Scientist: The target is D-alanyl-D-alanine dipeptidase from Actinomycetes: MTRIAHVPIRESGEELLDVAVSSPVAVAVPTLLRRGVVDRLVVAQSMLPRDVRLLVVDGYRPGDPDGPDADPSHPTGGAVDLMLSVGGAVDLPVPAGGLAATLPRCCADTSPVPAPPTARLMVTALTAAGLVNSPTRWWHWSYGDRFWAFASGAPHARYGPVPPTR

The starting nanobody, numbered sequentially like the target, is: QVQLVETGGGLVQAGGSLRLSCAASGNISRFDAIGWYRQAPGKQRELVAAIFRTGITGYADSVQGRFTISRDNAKNAVYLQMNSLTPEDTAVYFCNAIKSDAEDLLDDIQYWGQGTQVTVSS

A model of the two together, with the target as the first chain:
Amino acid sequence: MTRIAHVPIRESGEELLDVAVSSPVAVAVPTLLRRGVVDRLVVAQSMLPRDVRLLVVDGYRPGDPDGPDADPSHPTGGAVDLMLSVGGAVDLPVPAGGLAATLPRCCADTSPVPAPPTARLMVTALTAAGLVNSPTRWWHWSYGDRFWAFASGAPHARYGPVPPTR
Amino acid sequence: QVQLVETGGGLVQAGGSLRLSCAASGNISRFDAIGWYRQAPGKQRELVAAIFRTGITGYADSVQGRFTISRDNAKNAVYLQMNSLTPEDTAVYFCNAIKSDAEDLLDDIQYWGQGTQVTVSS
Repeated sequence: MTRIAHVPIRESGEELLDVAVSSPVAVAVPTLLRRGVVDRLVVAQSMLPRDVRLLVVDGYRPGDPDGPDADPSHPTGGAVDLMLSVGGAVDLPVPAGGLAATLPRCCADTSPVPAPPTARLMVTALTAAGLVNSPTRWWHWSYGDRFWAFASGAPHARYGPVPPTR
Repeated sequence: QVQLVETGGGLVQAGGSLRLSCAASGNISRFDAIGWYRQAPGKQRELVAAIFRTGITGYADSVQGRFTISRDNAKNAVYLQMNSLTPEDTAVYFCNAIKSDAEDLLDDIQYWGQGTQVTVSS
């Protein structure tokens, strides 16, 4: 399915920001994200209980010039990989479908293992903040990239690929 | 196209250890995540450990503190160190790798190994 590749881009010009420097959002590794993403993470964090923290585990990655294997999201700075930190410990909300499941699906799933309460909190806060979850990678959330525009019905993406050195 | 091949399975006594290896035919540093799954007879396949692109790891509750996932990008290999094994850990163990599809973010590209049997006797 290639419909996401047809979404036009109207590049915002937003800079890549160092998440740890520009916000109170916790990071596991040094991470860059577009301002619009950082702002939305701050909003989402404000909706979580005090002992539940978003933990950024990946963000901007330089583009891969090899076309078919290229990551269409992370090179834009519009996609973030997230876990939770609960009471200071990393929480892995493993969905019933494993790595290839989405959090919205896992939270609605009535299978033998119901979704953890922390997964429901994460989905509620991030969705309310305007991020969309990947249908195949539960840790992946987007704003402003092509996937976000497609999933939210926006007429264009706000973020295109950012070269590694500017 | 990447192939994954698991090795290191076998028979071990309860309380023992095994180290599983997953050798990849291609560059593993480009995957978003690599996981170890297990499937016991008559049960659904379950994720037991994952390592993400940035090196962050996560574990199922049933193996936390006993299993360790690690990655060697230079060797294109992922490992599962399994300690303090019990008969409940008996299963076929599979390596899985996921990356996004460049043309369709609604889907991903997954690679699966053939599996390696781990049997823990009491």

All structures and outcomes here are model predictions, untested by experiment.

The first candidate is D107E, in the nanobody's CDR3, where Asp107 only grazes target Thr136. Could you check whether it gives the target a stronger partner than the starting design?

Colleague: No, an equivalent one is predicted, so the starting design remains the incumbent. The longer glutamate reaches target Met1, apparently to little effect.

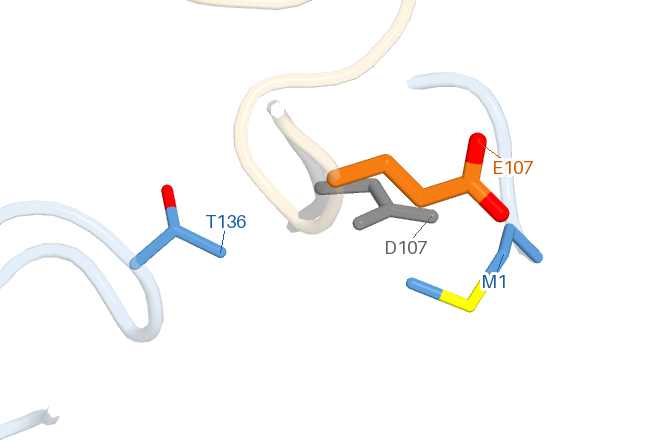
D107E near Met1 and Thr136, with the old side chain gray, the new one orange and target residues blue. These views use one predicted model apiece and draw its polar contacts as dashes; the text follows the consensus of the predictions, so the two can differ.

Scientist: Next come F52S and D108N together. Phe52, in CDR2, nestles against target Met83, Leu92, Trp138 and Trp139, while Asp108, in CDR3, rests on target Thr136. Is this variant a stronger binder than the incumbent?

Colleague: No, it is predicted to be far weaker. It cannot be placed reliably on the target, so its contacts are unknown. Removing an aromatic ring from a hydrophobic patch is a plausible cause, but neither replacement is isolated.

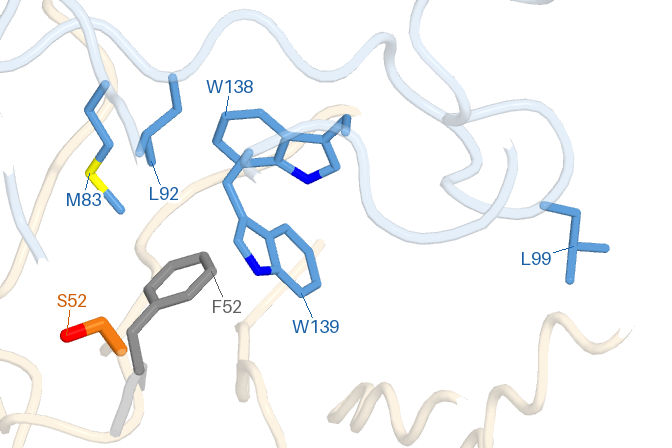
F52S beside target Met83, Leu92, Trp138 and Trp139.

Scientist: In CDR2, Arg53 lies against target Arg61 despite their like charges. Is binding diminished in the R53A variant?

Colleague: Yes, predicted binding is diminished. Alanine makes no lasting contact with the target. The long arginine side chain probably contributes more than the repulsion costs.

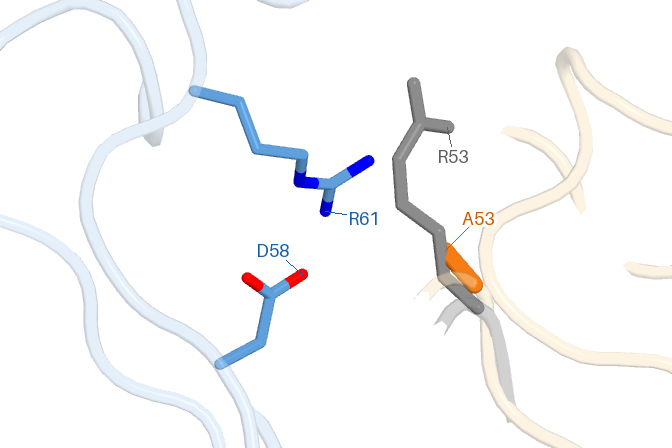
R53A near target Asp58 and Arg61.

Scientist: Leu106, in CDR3, sits against target Ile4, Pro135, Phe147 and Phe150. If we make L106I, do we lose affinity?

Colleague: No, predicted affinity is kept, and the incumbent stays. Isoleucine loses Ile4 but retains the others, while binder Ser100 gains a hydrogen bond to target Arg137. This greasy patch seems to accept either isomer.

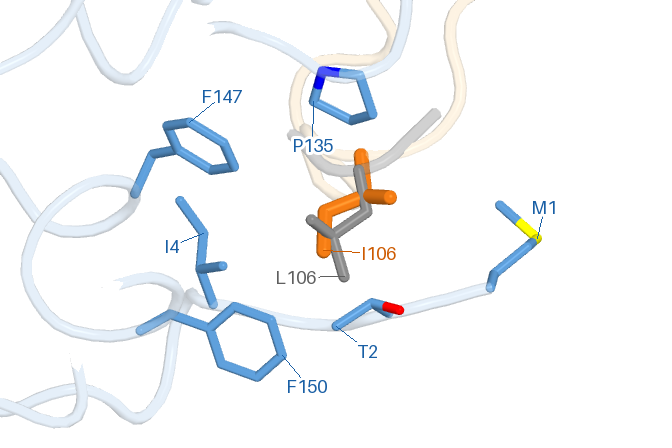
L106I among target Ile4, Pro135, Phe147 and Phe150.

Scientist: Thr54, in CDR2, hydrogen-bonds to the backbone of target Val57 and touches target Asp58. Is the interaction likely to be reinforced by T54N?

Colleague: No, it is predicted to be left as is. Asparagine leans on Val57 instead of Asp58 and preserves the backbone hydrogen bond, which may be enough in this setting.

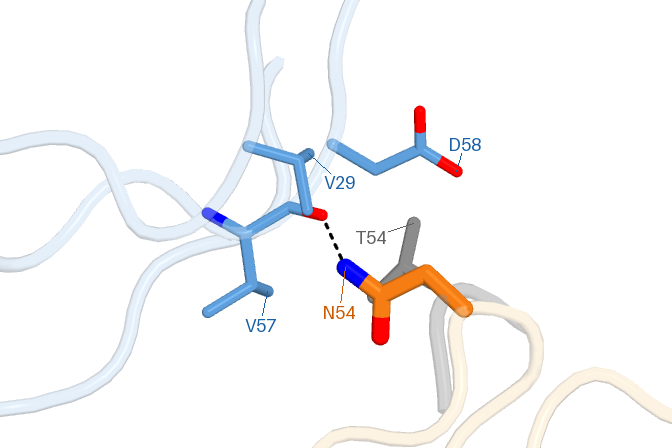
T54N beside target Val29, Val57 and Asp58.

Scientist: Ser100, in CDR3, just brushes target Asp71, Pro72 and Arg137. Does S100D give the target a stronger partner than the incumbent?

Colleague: No, the prediction is an equivalent one. Aspartate meets Arg137 and forms a salt bridge, but also brings negative charge close to Asp71. Attraction and repulsion may cancel.

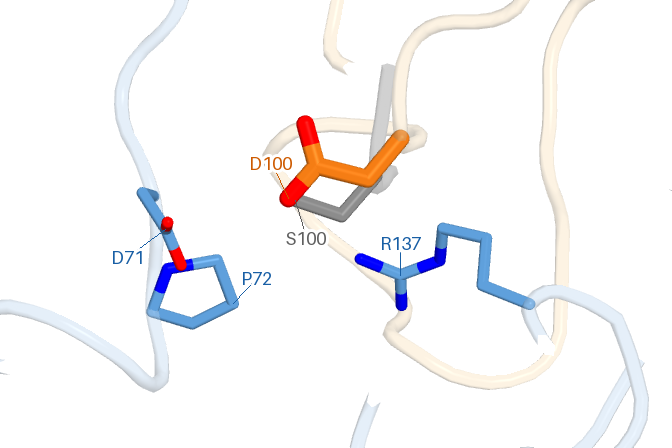
S100D near target Asp71, Pro72 and Arg137.

Scientist: Asp104, also in CDR3, contacts target Met1. Is the D104V variant a stronger binder than the incumbent?

Colleague: No, it is modelled as equivalent. Valine still contacts Met1. Binder Leu105 gains target Phe150 but loses Pro72, binder Leu106 loses Phe150, and binder Asp32 gives up its salt bridge with target Arg137. The contacts seem reshuffled without net benefit.

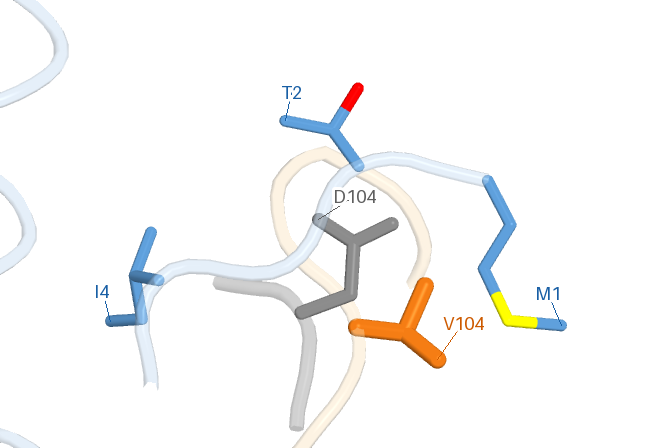
D104V beside target Met1, Thr2 and Ile4.

Scientist: Now take S100A with D104N, replacing the serine that skims target Asp71, Pro72 and Arg137 and the aspartate on target Met1. Is binding diminished?

Colleague: No, predicted binding is enhanced, and this candidate becomes the incumbent. Ala100 settles against Arg137, Asn104 only grazes target Thr2, and binder Ala102 loses target Ala70. Alanine may suit the arginine's nonpolar stretch without repelling Asp71, but the credit belongs to the pair.

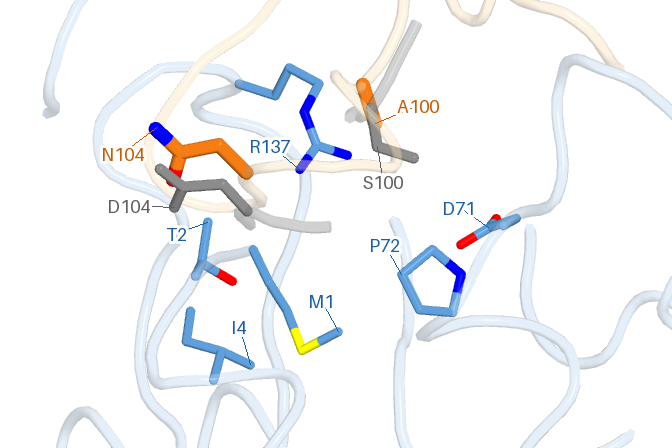
S100A and D104N with target Met1, Thr2, Asp71, Pro72 and Arg137.

Scientist: In this incumbent, Arg53 forms a salt bridge with target Asp58 as well as lying against target Arg61. If we make R53S, do we lose affinity?

Colleague: Yes, predicted affinity falls sharply. Serine hydrogen-bonds to Asp58, but the salt bridge and the Arg61 contact disappear. As with alanine, a short, neutral side chain seems a poor substitute for arginine's reach and charge.

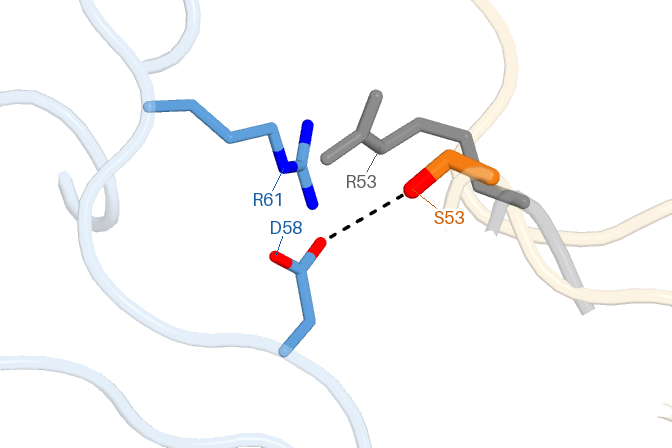
R53S near target Asp58 and Arg61.

Scientist: Tyr59, in CDR2, hardly reaches target Leu92, while Leu105, in CDR3, rests against target Ile4, Pro72 and Phe147. Is the interaction likely to be reinforced by Y59L with L105I?

Colleague: No, it is expected to stay much the same, so neither is kept. Leu59 remains peripheral, Ile105 has the same partners, and binder Arg30 picks up target Asp69. The hydrophobic fit appears preserved.

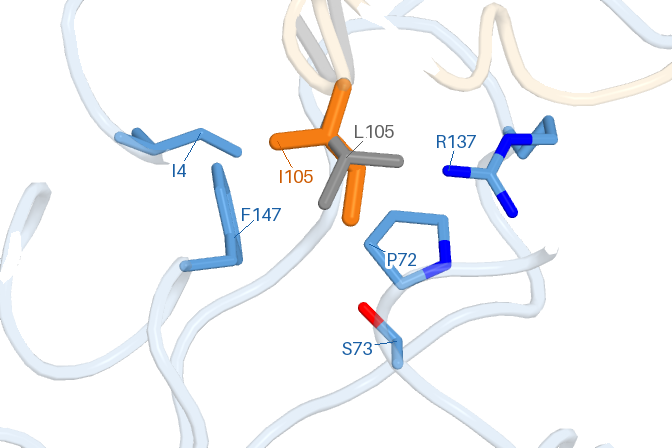
L105I among target Ile4, Pro72 and Phe147.

Scientist: Ile56, in CDR2, touches target Ala28, Val57 and Met83. Could you check whether I56V gives the target a stronger partner?

Colleague: Yes, a stronger partner is predicted, making this the incumbent. Valine keeps Ala28 and Val57 but leaves Met83, and binder Arg30 contacts target Asp69. The smaller side chain may seat the loop more comfortably. The contacts alone don't explain it, since that Arg30 contact also appears in the previous candidate.

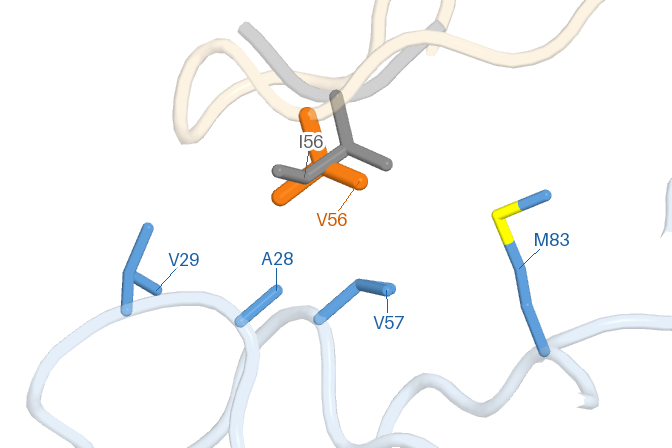
I56V beside target Ala28, Val29, Val57 and Met83.

Scientist: Consider I34V with T54N. Ile34, in CDR1, only skims target Leu99. Thr54 now touches target Val29 and Asp58 and hydrogen-bonds to the Val57 backbone. Is this variant a stronger binder than the incumbent?

Colleague: No, it is computed to be much weaker. Val34 still skims Leu99, and Asn54 keeps only the hydrogen bond. Binder Arg53 loses its salt bridge to Asp58, and binder Leu106 loses target Ile4. T54N alone is neutral in the starting design, so the cause could be I34V, the combination or the changed background.

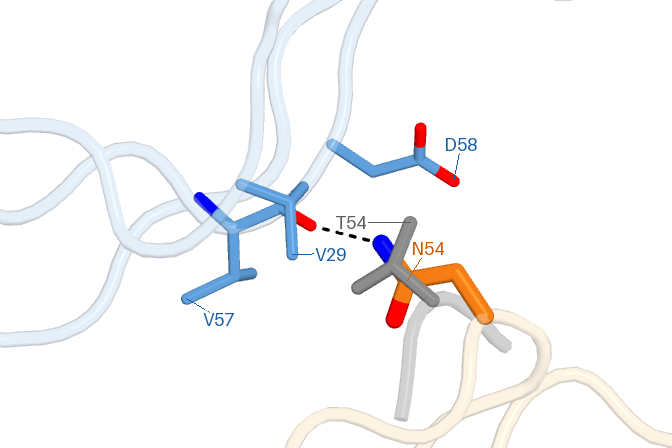
T54N with target Val29, Val57 and Asp58.

Scientist: What about I34Y alone, at that same position on the fringe of target Leu99? Is binding diminished?

Colleague: No, predicted binding is undiminished, though no better, so the incumbent stands. Tyrosine also hardly reaches Leu99, which may explain the tolerance. Elsewhere, binder Phe52 gains target Val57 and binder Asp108 gains target Arg137.

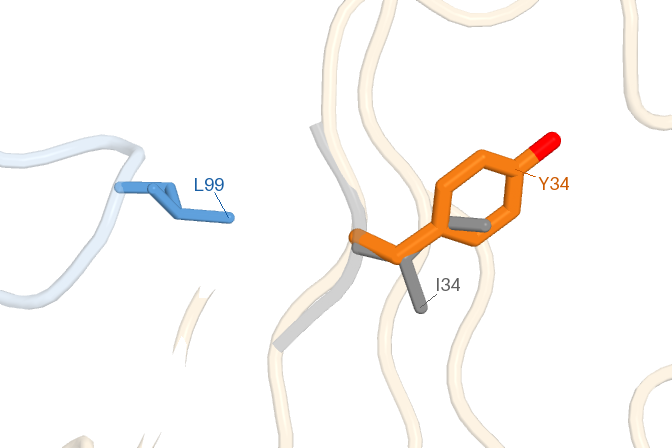
I34Y near target Leu99.

Scientist: Arg30, in CDR1, now has a salt bridge with target Asp69, while Arg53 pairs with target Asp58 and lies against Arg61. If we make R30L and R53N, do we lose affinity?

Colleague: Yes, affinity is predicted to fall. Leu30 has no stable target contact and Asn53 merely brushes Arg61, although binder Leu106 gains target Phe150. Losing the salt bridges is the likely cost. The other replacements at 53 could account for such a drop, so Arg30's own share is unclear.

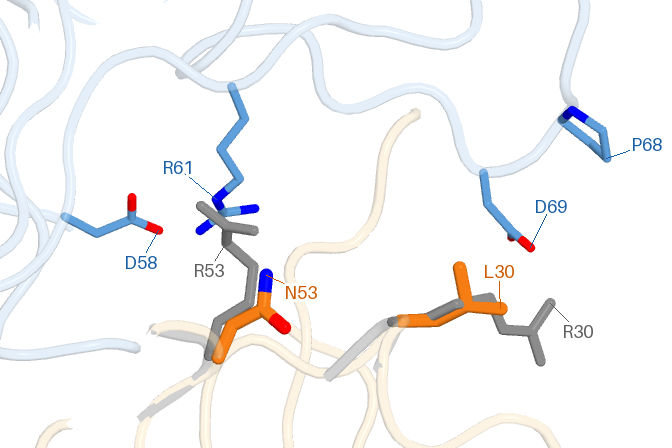
R30L and R53N near target Asp58, Arg61 and Asp69.

Scientist: Phe52 currently sits against target Met83, Trp138 and Trp139. Is the interaction likely to be reinforced by F52Y?

Colleague: No, it is predicted to be undermined. Tyrosine keeps Met83 and Trp139 but loses Trp138. Binder Arg53 loses its salt bridge to target Asp58, while binder Asp32 is no longer near the like-charged target Asp71. The added hydroxyl may fit this hydrophobic site poorly and shift the loop.

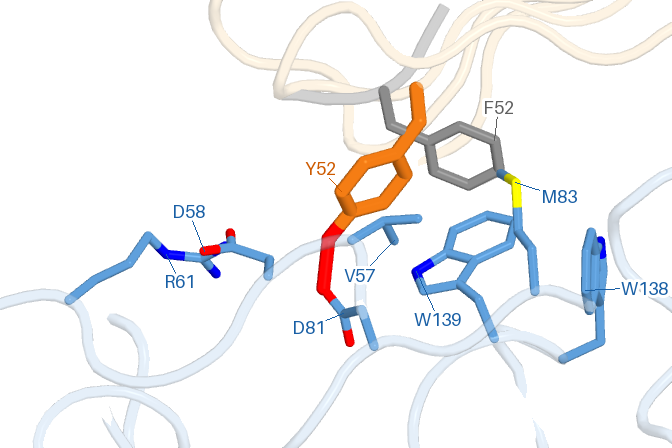
F52Y among target Asp58, Met83, Trp138 and Trp139.

Scientist: Ala33, in CDR1, contacts target Leu99 and Trp139. Does A33M give the target a stronger partner than the incumbent?

Colleague: Yes, a stronger one is predicted, and it becomes the incumbent. Methionine keeps Trp139 but not Leu99. Binder Phe52 gains target Val57, binder Leu106 gains target Phe150, and the backbone of binder Leu105 hydrogen-bonds to target Arg137. Meanwhile binder Asp32 loses its salt bridge to Arg137, and binder Tyr37 loses target Gly98 and its hydrogen bond to the Leu99 backbone. A flexible, nonpolar side chain plausibly suits the tryptophan ring, though the benefit may come from the wider rearrangement.

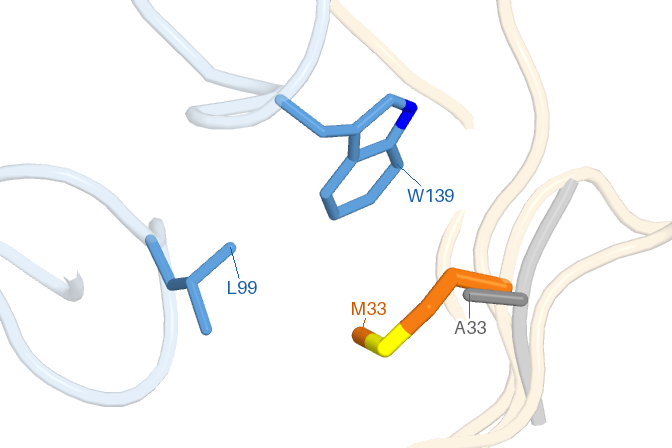
A33M beside target Leu99 and Trp139.

Scientist: In CDR3, Lys99 forms a salt bridge with target Asp69, and Asp108 hydrogen-bonds to target Thr136 while touching it and Arg137. Is the variant with K99I and D108S a stronger binder?

Colleague: No, it is predicted to be equivalent, so the incumbent stays. Ile99 touches Asp69 without a salt bridge, Ser108 keeps Arg137 and makes a backbone hydrogen bond with Thr136, and binder Ile98 loses Arg137. Neither charge appears essential, at least when both go together.

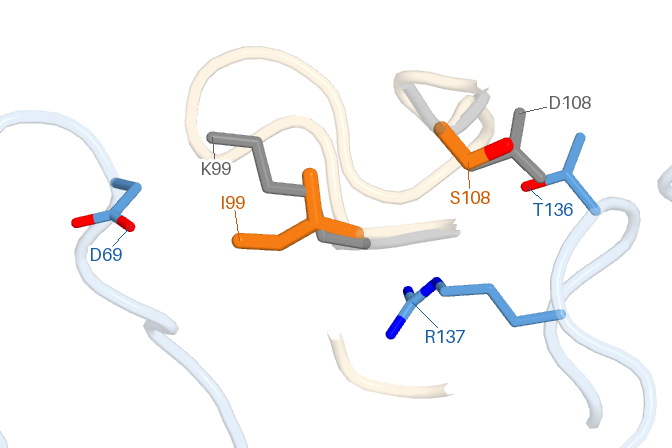
K99I and D108S near target Asp69, Thr136 and Arg137.

Scientist: Which design is best overall?

Colleague: The one carrying A33M, I56V, S100A and D104N. It is predicted to bind far better than the start, with a confidently modelled interface: QVQLVETGGGLVQAGGSLRLSCAASGNISRFDMIGWYRQAPGKQRELVAAIFRTGVTGYADSVQGRFTISRDNAKNAVYLQMNSLTPEDTAVYFCNAIKADAENLLDDIQYWGQGTQVTVSS

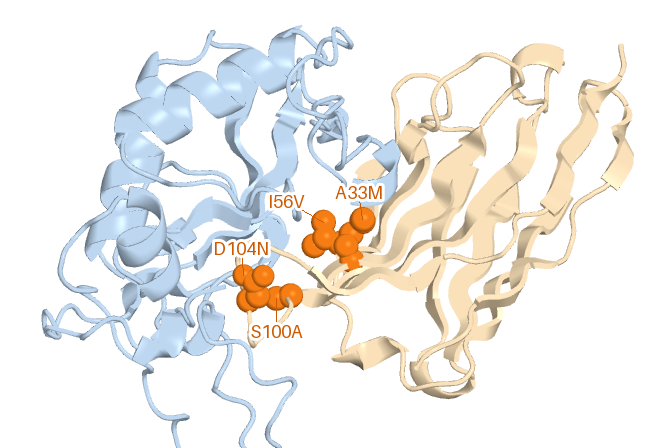
The final complex, with the target pale blue, the binder pale orange and side chains that differ from the start as orange spheres.

Scientist: What does this target want from a binder?

Colleague: The predictions favor nonpolar side chains around target Met83, Trp138 and Trp139, with phenylalanine at binder position 52 and methionine at 33 against Trp139. Next to these, they favor arginine at 53, reaching target Asp58 and Arg61, threonine at 54, bonding to the Val57 backbone, and a compact valine at 56.

In CDR3, they favor leucine or isoleucine at 105 and 106, against the target patch of Ile4, Pro72, Pro135, Phe147 and Phe150. Alanine at 100, beside target Arg137, is favored together with asparagine at 104. Binder Arg30 and Lys99 pair with target Asp69, though neither is shown to be essential.

The predictions argue against shortening Arg53, replacing Phe52 even with tyrosine, and combining I34V with T54N. They also suggest that a new salt bridge may bring nothing when a like charge sits beside it.